User: The chemical problem here is a greasy surface with charged edges. The target offers valines, prolines, a leucine and a phenylalanine, but two lysines and a serine sit among them. A binder must cover the oily part without leaving the polar groups poorly matched. The target is a DUF2505 domain-containing protein from Mycobacterium, and the binder is a 76-residue helical miniprotein.

Target sequence: MAQASKQFVCNYDAPLDDVMAMLLDEGFRNKVCEAQGLLSHDVSITKEGDTTLVAIDKQQPMAGLPSVATKFLGARTDVRQRETWTGADMTLTLEIPGKPGGGSGNVSVVSKDGKTVETVEINVEVNVPLVGGKVAGIIIDQFVAAMEAEYEVGKSWLAGER
Starting binder sequence: MSLEEKQEKIYEEFEELKKNNGPEEVIIKFAELLKGEDSIELIFAYLNLMSKYAKEFPKDEREKLKDKVIEALDSN

Folding the sequences together gives this model.
Amino acid sequence: MAQASKQFVCNYDAPLDDVMAMLLDEGFRNKVCEAQGLLSHDVSITKEGDTTLVAIDKQQPMAGLPSVATKFLGARTDVRQRETWTGADMTLTLEIPGKPGGGSGNVSVVSKDGKTVETVEINVEVNVPLVGGKVAGIIIDQFVAAMEAEYEVGKSWLAGER
Amino acid sequence: MSLEEKQEKIYEEFEELKKNNGPEEVIIKFAELLKGEDSIELIFAYLNLMSKYAKEFPKDEREKLKDKVIEALDSN
């Protein structure tokens, strides 16, 4: 079993409540998916008591990635992202159906000097002999690129582009 | 040919390569066979054999062999 982990930090020039409203807005999540170059996406957000469930099903293009990744993930791969939010804290899972890997992570969103810091931590496991570590690293790099796209959309959204 | 027969053929090819080649050459040649394979089950058969073989060597040599597999898979 091979793993890769990464932390990503988003600094938003906006109050905590505005950032939280954005992160739990279906319009925002759909805009993020559109910015990420996905082949397809479906976003669903459901409130259940004190928790909010975010479900994102997406089809990721893998063209242009090293063959060590596409051998195991294919030219296109389905990703099921599931988030469970309690207040400004979240846990997530990434499932890749029929593939030898997956991910888990967490997010915390805190107020700092009237602004907002979102800290994202992700862990990816790939169960492939010999080369799983390389594949996990490639998946982590793709997740970071997705987070960079989310951050750019988020800055625009908070500035009024909706 | 059944999956089991294909897996046995892969094992036989691996043993034959070891007769005439050093460990780096064995890994490189076997990784090239892997590149042409589309069956996930057979891809794992190749990887399991190479992984078992690499474990016969000290850690520093094992890491070199792993790097050769990755390099071979990413070359044209």
């Amino acid at each position: 079993m091979a793993q890769a982990s990464k932390q990503f930090v988003c600094n938003y020039d906006a109050p905590l409540d505005d950032v939280m409203a954005m992160l739990l807005d279906e319009g925002f999540r759909n805009k993020v998916c559109e910015a990420q170059g996905l082949l397809s996406h479906d976003v669903s957000i459901t409130k259940e008591g004190d928790t909010t469930l975010v479900a994102i099903d997406k089809q990721q293009p893998m063209a242009g990635l090293p063959s060590v990744a596409t051998k195991f993930l294919g030219a296109r791969t389905d990703v099921r992202q599931r988030e469970t939010w309690t207040g400004a804290d979240m846990t997530l899972t990434l499932e890749i159906p029929g593939k030898p890997g997956g991910g888990s992570g967490n997010v915390s969103v805190v107020s700092k000097d009237g602004k907002t810091v979102e800290t994202v931590e992700i862990n990816v496991e790939v169960n492939v002999p010999l080369v799983g570590g390389k594949v996990a690293g490639i998946i982590i790099d793709q997740f970071v690129a997705a987070m960079e796209a989310e951050y750019e959309v988020g800055k625009s959204w908070l500035a009024g582009e909706r | 040919m059944s999956l089991e027969e294909k897996q046995e053929k892969i094992y036989e090819e691996f043993e034959e390569l070891k007769k005439n080649n050093g460990p780096e050459e064995v890994i490189i040649k076997f990784a090239e066979l892997l590149k042409g394979e589309d069956s996930i089950e057979l891809i794992f058969a190749y990887l399991n054999l190479m992984s078992k073989y690499a474990k016969e060597f000290p850690k520093d040599e094992r890491e070199k062999l792993k790097d050769k597999v990755i390099e071979a898979l990413d070359s044209n």

What does the starting interface look like?

Expert: Bear in mind that the structures are predicted and the binding changes are a model's scores of them; nothing here is measured. On the binder's third helix, Ile40, Ile43, Phe44 and Leu47 cover the target's Phe72, with Phe44 also reaching Pro100, Val128 and Pro129. On the fourth helix, Lys66 and Val69 meet Leu130, Ile70 meets Val131 and Lys134, and Leu73 meets Val68. Asp74 hydrogen-bonds to Ser67 and to the backbone of Ser67 and Val68. The backbones of Lys35 and Glu37 hydrogen-bond to Lys71.

User: Take Asn48 to Phe, on the third helix near the target's Pro129. Does the binder attach to the target better than before?

Expert: No, it is predicted to attach less well, so the starting design remains the best design so far. Asn48 only grazes Pro129, and Phe48 does no more. Meanwhile the backbone hydrogen bond from Lys35 to Lys71 disappears. A likely reading is that the large nonpolar ring finds too little target surface to repay its exposure.

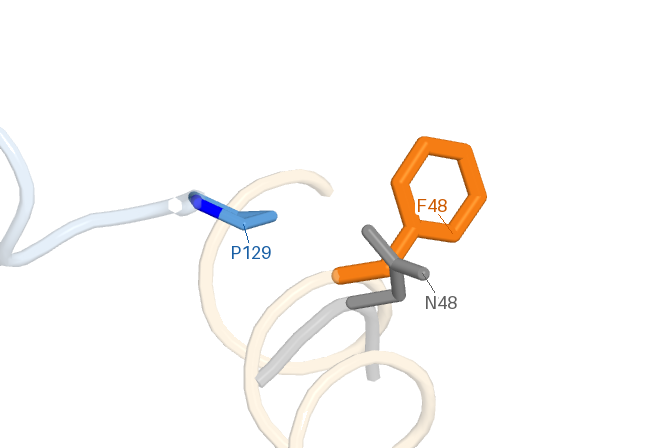
Asn48 to Phe beside the target's Pro129, with the old side chain in gray, the new one in orange and the target in blue. The close-ups each come from a single predicted structure, whose polar contacts are dashed; a bond that most other predictions lack is treated as absent in the text.

User: Next, three mutations together: Ile40 to Val and Phe44 to Leu on the third helix, and Leu73 to Arg on the fourth. Might this variant be expected to bind more poorly?

Expert: Yes, much poorer binding is expected, and the best design so far is unchanged. Before, Ile40 met Phe72, Phe44 covered Phe72, Pro100, Val128 and Pro129, and Leu73 touched Val68. The model gives no trustworthy placement for the new side chains, so their contacts can't be compared. Placing charged Arg73 where Leu73 met a valine may contribute, but the three effects can't be separated.

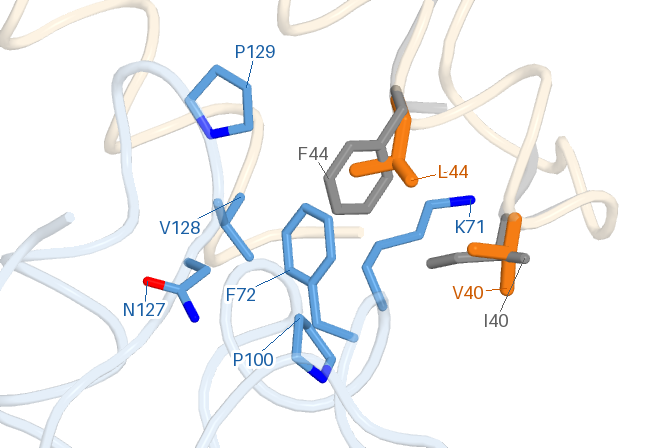
Ile40 to Val and Phe44 to Leu, laid onto the earlier design's pose, near the target's Phe72, Pro100, Val128 and Pro129.

User: What about Ile40 to Val again, now with Phe44 to Trp and Lys66 to Glu? Is this a worse binder than the best design so far?

Expert: Yes, it is predicted to bind worse, and it is set aside. Val40 loses the touch on Phe72. Trp44 keeps Val128 and Pro129 but gives up Phe72 and Pro100. Glu66 still lies against Leu130, as Lys66 did, while Met50 gains contact with Leu130 and Ile70 with Val68. The shrunken contact around Phe72 may explain the loss, though no single mutation can be blamed.

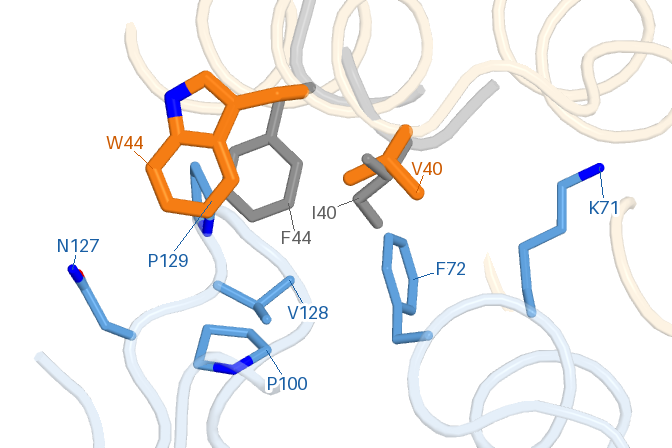
Ile40 to Val and Phe44 to Trp near the target's Phe72, Pro100, Val128 and Pro129.

User: Now Leu73 to Phe alone, on the fourth helix facing Val68. Does it sacrifice binding strength?

Expert: No, predicted strength is about the same, and the best design so far stays in place. Phe73 keeps the backbone hydrogen bond to Ser67 and the contact with Val68, and its larger ring adds Lys71 and Phe72. Against that, Asp74 loses its hydrogen bond to the backbone of Val68. The gain and the loss may roughly cancel.

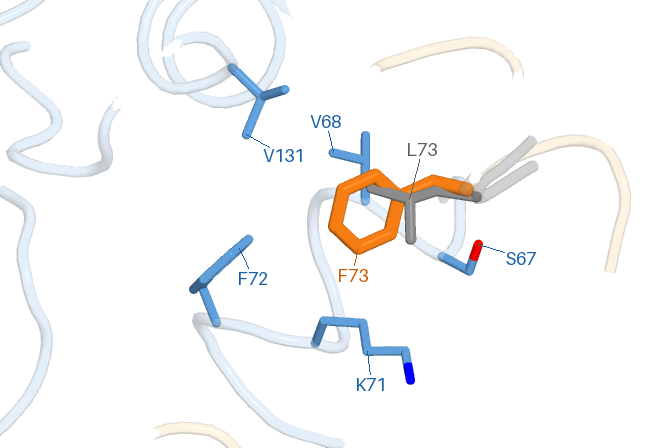
Leu73 to Phe among the target's Ser67, Val68, Lys71 and Phe72.

User: Met50 to Arg puts a positive charge near Leu130. Does the binder attach better with it?

Expert: No, it is predicted to attach far less well, so the mutation is not kept. Met50 makes only a light contact with Leu130. The variant's own pose is too uncertain to show what Arg50 does, but a charged side chain is a poor match for a leucine, which is the likeliest reason.

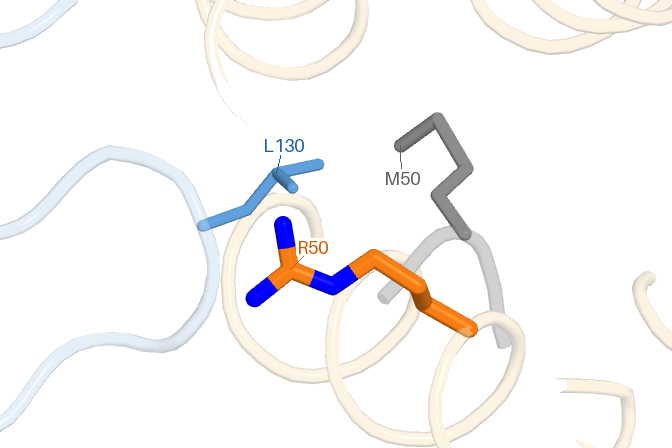
Met50 to Arg, laid onto the earlier design's pose, beside the target's Leu130.

User: Consider Glu37 to Asn, in the loop before the third helix, paired with Ile40 to Phe. Might that variant bind more poorly?

Expert: Yes, poorer binding is predicted, and the pair is dropped. In the best design so far, the backbone of Glu37 hydrogen-bonds to Lys71 and Ile40 sits on Phe72. The predicted placement of Asn37 and Phe40 is unreliable, so the contacts don't explain the result or divide it between the two.

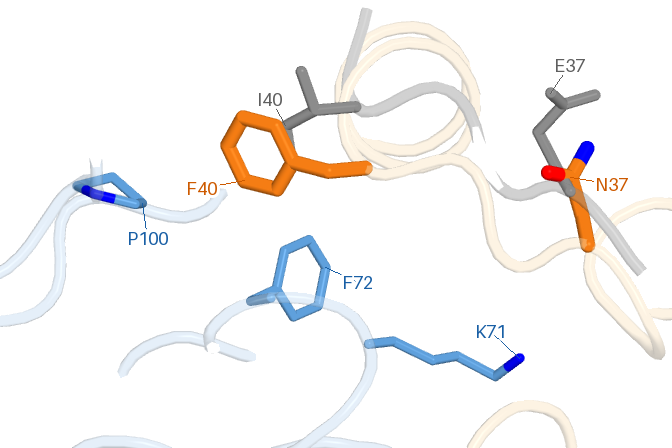
Glu37 to Asn and Ile40 to Phe near the target's Lys71 and Phe72.

User: Gly36 to Gln, at the end of the second helix, comes with Leu47 to Trp in the middle of the third. Is this a worse binder than the best design so far?

Expert: Yes, the prediction is worse binding, so the earlier design stands. Gln36 just brushes Lys71. Trp47 looks good locally: it keeps Phe72 and Pro129, adds Val128 and Val131, and hydrogen-bonds to the backbone of Pro129. But Ile40 loses Phe72, Phe44 loses Pro129 and Val69 loses Leu130. Perhaps the bulky Trp47 displaces its neighbors, though Gln36 could share the blame.

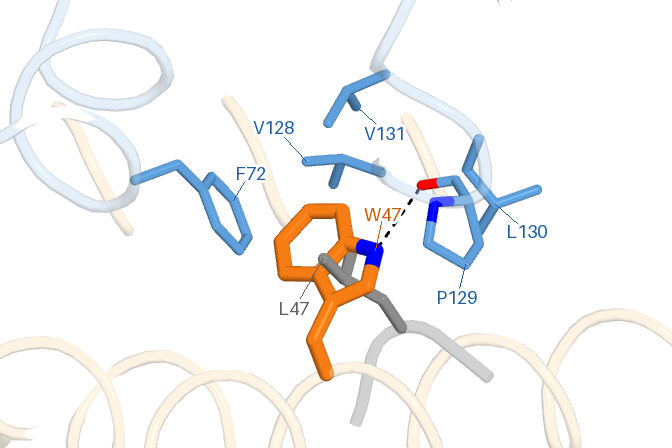
Leu47 to Trp among the target's Phe72, Val128, Pro129 and Val131.

User: Then Glu37 to Asp with Phe44 to Trp. Does this pair sacrifice binding strength?

Expert: Yes, some strength is predicted to be lost, and neither mutation is carried forward. The starting contacts at stake are the backbone hydrogen bond from residue 37 to Lys71 and Phe44's broad cover of Phe72, Pro100, Val128 and Pro129. With no dependable pose for the variant, the cause stays open, and Trp44 can't be judged from this pair.

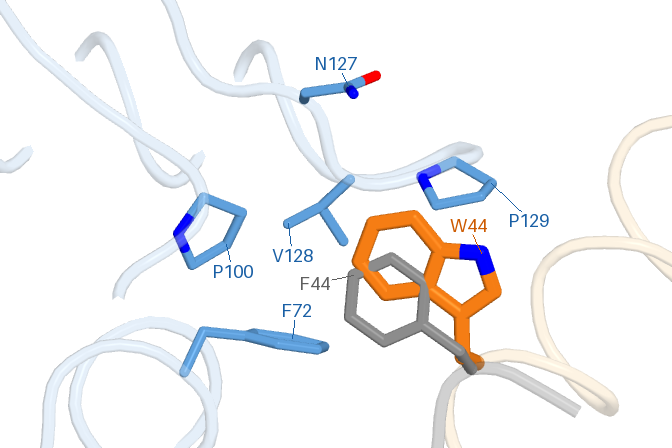
Phe44 to Trp near the target's Phe72, Pro100, Val128 and Pro129.

User: Lys66 to Thr is a single mutation on the fourth helix, against Leu130. Does the binder attach better?

Expert: Yes, it is predicted to attach better, and this variant becomes the best design so far. Thr66 still touches Leu130, even though Asp74 loses its hydrogen bond to the backbone of Val68. Removing a charge from beside a greasy leucine is a plausible reason for the gain.

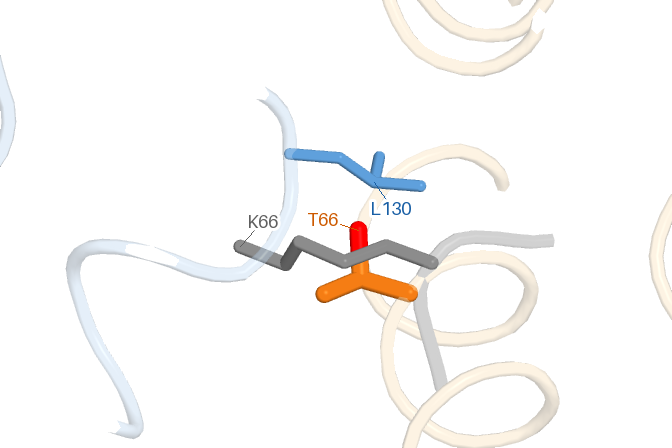
Lys66 to Thr beside the target's Leu130.

User: Building on that, Thr66 to Ile comes with Asp74 to Asn, at the end of the fourth helix near Ser67. Might this bind more poorly?

Expert: Yes, poorer binding is expected, and the best design so far keeps Thr66 and Asp74. Ile66 still meets Leu130. Asn74 hydrogen-bonds to the backbone of both Ser67 and Val68, where Asp74 reached only that of Ser67. The contacts therefore don't account for the loss, and the pair alone doesn't say which mutation matters.

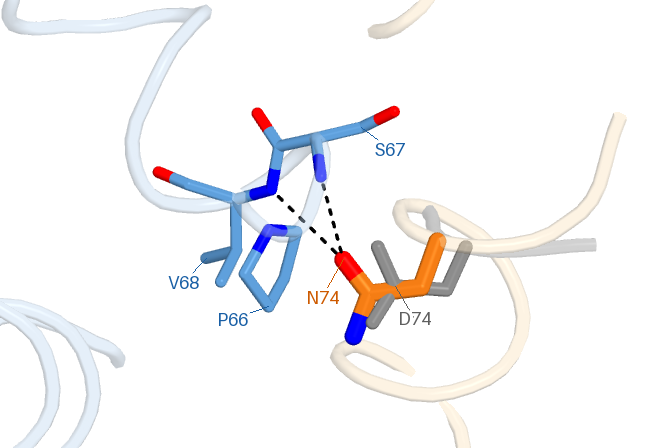
Asp74 to Asn near the target's Pro66, Ser67 and Val68.

User: Thr66 to Ile on its own, then. Is it a worse binder?

Expert: No, it is predicted to bind about the same, so the best design so far doesn't change. Ile66 keeps Leu130 and also touches Lys134, perhaps the nonpolar part of that side chain. The comparison points to Asn74 as the costly half of the previous pair.

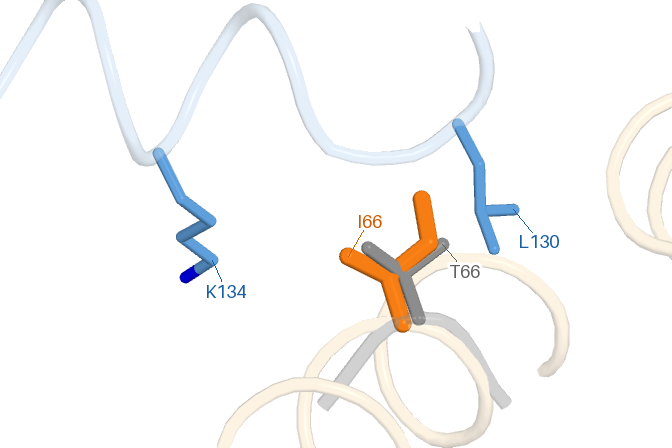
Thr66 to Ile beside the target's Leu130 and Lys134.

User: Asp74 to Glu keeps the negative charge on a longer side chain. Does it sacrifice strength?

Expert: No, predicted strength is essentially preserved, and Asp74 stays. Glu74 hydrogen-bonds to the backbone of Ser67 and Val68 and also touches Pro66, while Leu47 loses contact with Leu130. The longer acid appears able to do the same job, with gains and losses that may balance.

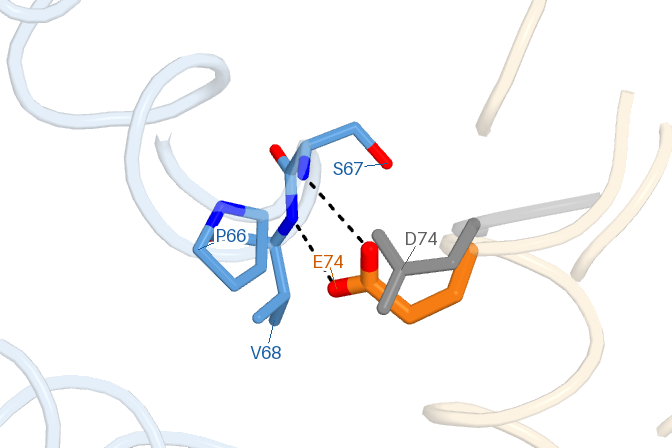
Asp74 to Glu near the target's Pro66, Ser67 and Val68.

User: Thr66 to Ile returns, now with Ile70 to Val one turn along the fourth helix. Does this variant attach better?

Expert: Yes, better attachment is predicted, and both mutations are carried forward. Ile66 again meets Leu130 and Lys134. Val70 keeps Ile70's contact with Lys134 and adds Val68, and Asp74 gains a hydrogen bond to Ser67. Since Ile66 alone changed little, Val70 seems to matter, either by itself or together with Ile66.

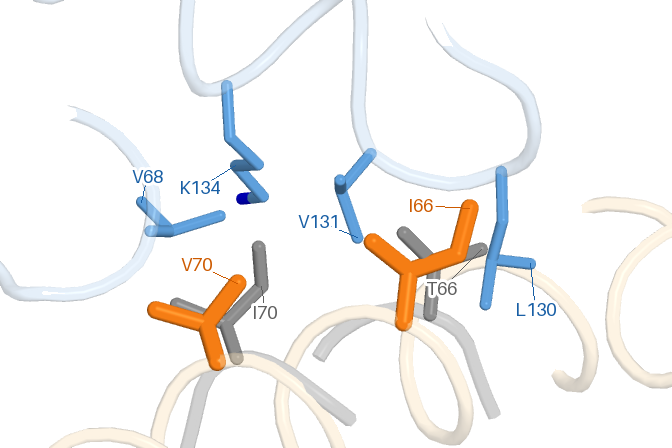
Thr66 to Ile and Ile70 to Val near the target's Val68, Leu130 and Lys134.

User: Lys35 to Glu reverses a charge on the second helix, near the target's Lys71. Might it bind more poorly?

Expert: Yes, it is predicted to bind more poorly, and Lys35 is retained. Opposite charges might suggest a gain, but Glu35 makes no lasting contact. The backbone hydrogen bonds from residues 34 and 35 to Lys71 both vanish, and Asp74 exchanges its bond to Ser67 for one to the backbone of Val68. The lost bonds are the likelier explanation.

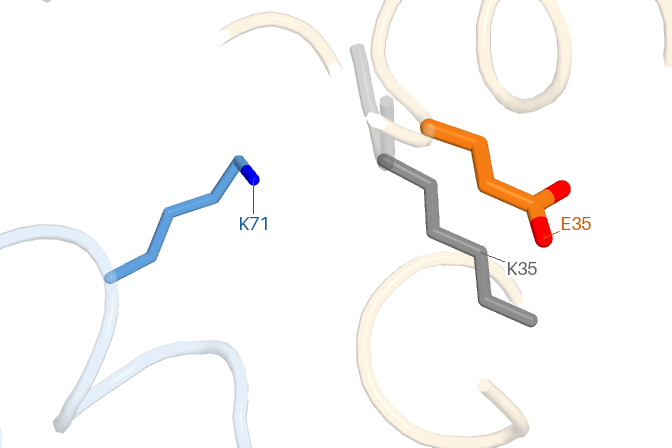
Lys35 to Glu near the target's Lys71.

User: On the third helix, try Phe44 to Thr with Leu47 to Tyr. Is that a worse binder than the best design so far?

Expert: Yes, it is predicted to be far worse, and it goes no further. Thr44 holds none of Phe44's contacts with Phe72, Pro100, Val128 and Pro129. Tyr47 keeps Pro129 and Leu130 and gains Val131, but loses Phe72. Val70 also leaves Lys134, and Asp74 leaves Pro66. Thr44 is probably too small and polar for this greasy area, though Tyr47 may add to the damage.

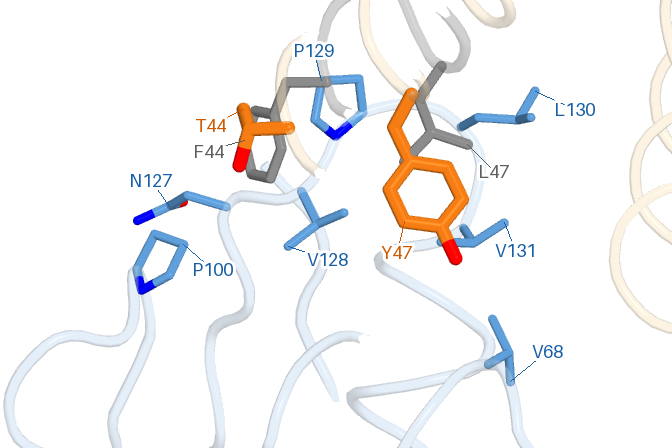
Phe44 to Thr and Leu47 to Tyr among the target's Pro100, Val128, Pro129, Leu130 and Val131.

User: Three at once: Lys35 to Leu, Ala54 to Pro near the end of the third helix, and Ile66 to Val. Does this sacrifice strength?

Expert: Yes, a large loss of strength is predicted, and all three are left out. Previously, the backbone of Lys35 bonded to Lys71, Ala54 lightly touched Leu130, and Ile66 met Leu130 and Lys134. The new complex isn't predicted clearly enough to compare contacts. Proline commonly disrupts helices, so Pro54 is a reasonable suspect, but not an isolated one.

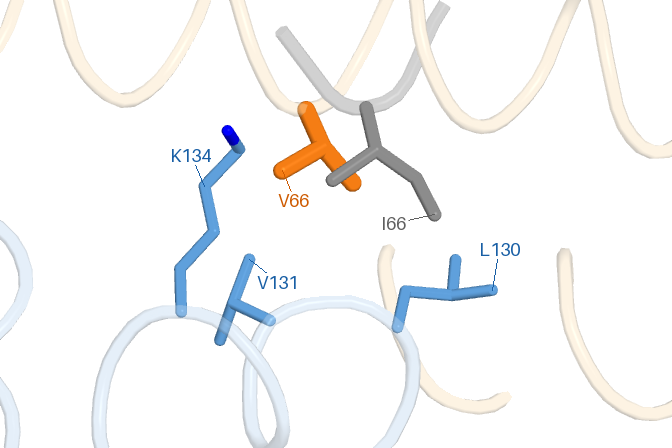
Ile66 to Val near the target's Leu130 and Lys134.

User: Finally, Ile27 to Ala on the second helix, with Ile40 to Val and Phe44 to Trp. Does the binder attach better?

Expert: Yes, it is predicted to attach better, and it replaces the best design so far. Residue 27 doesn't touch the target before or after, and Val40 loses a light touch on Phe72. Trp44 keeps all four of Phe44's partners: Phe72, Pro100, Val128 and Pro129. Phe30 gains Leu130 and Asp74 packs against Ser67, though Lys35 loses its backbone bond to Lys71. Trp44's broad aromatic surface may help, but the three mutations aren't separated.

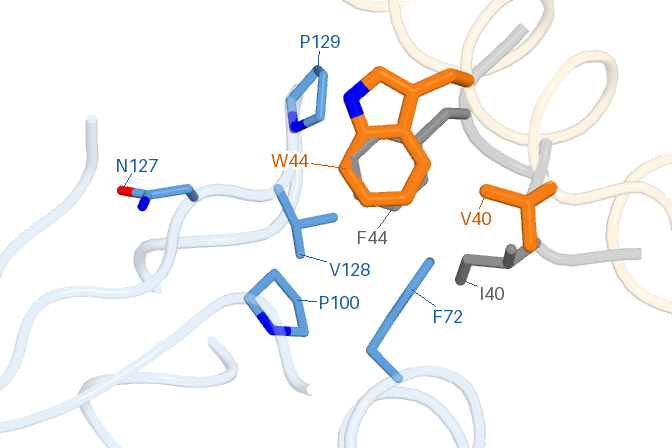
Ile40 to Val and Phe44 to Trp near the target's Phe72, Pro100, Val128 and Pro129.

User: Which design comes out on top overall?

Expert: That last variant does, with a predicted improvement over the start that is large. It carries Ala27, Val40, Trp44, Ile66 and Val70.

Final binder sequence: MSLEEKQEKIYEEFEELKKNNGPEEVAIKFAELLKGEDSVELIWAYLNLMSKYAKEFPKDEREKLIDKVVEALDSN

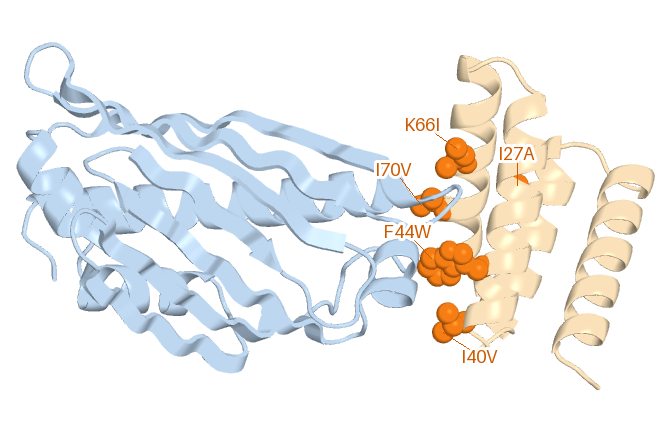
The whole final complex, with the target in pale blue, the binder in pale orange and the side chains that differ from the start as orange spheres.

User: So what does this target want from a binder?

Expert: The predictions favor a broad aromatic at position 44, over Phe72, Pro100, Val128 and Pro129. Phe and Trp can both fill it, while Leu and Thr appear only in much weaker combinations. Leu47 suits the neighboring surface; Trp and Tyr there come only in losing pairs.

Around Leu130, they favor uncharged side chains: Thr or Ile at 66, and Met rather than Arg at 50. Val70 fits beside Val68 and Lys134, and either Leu or Phe serves at 73. At 74, an acid is favored near Ser67: Asp and Glu score alike, while Asn appears to cost binding.

At the Lys71 edge, the backbones of Leu34 and Glu37 supply hydrogen bonds in the final model. Glu at 35 is disfavored, even though Lys35's own bond proves dispensable there. The things to avoid are charge against Leu130, extra bulk at 48 and, more tentatively, proline within the third helix. A new side chain also has to leave its neighbors' contacts intact, as the Trp47 pair suggests.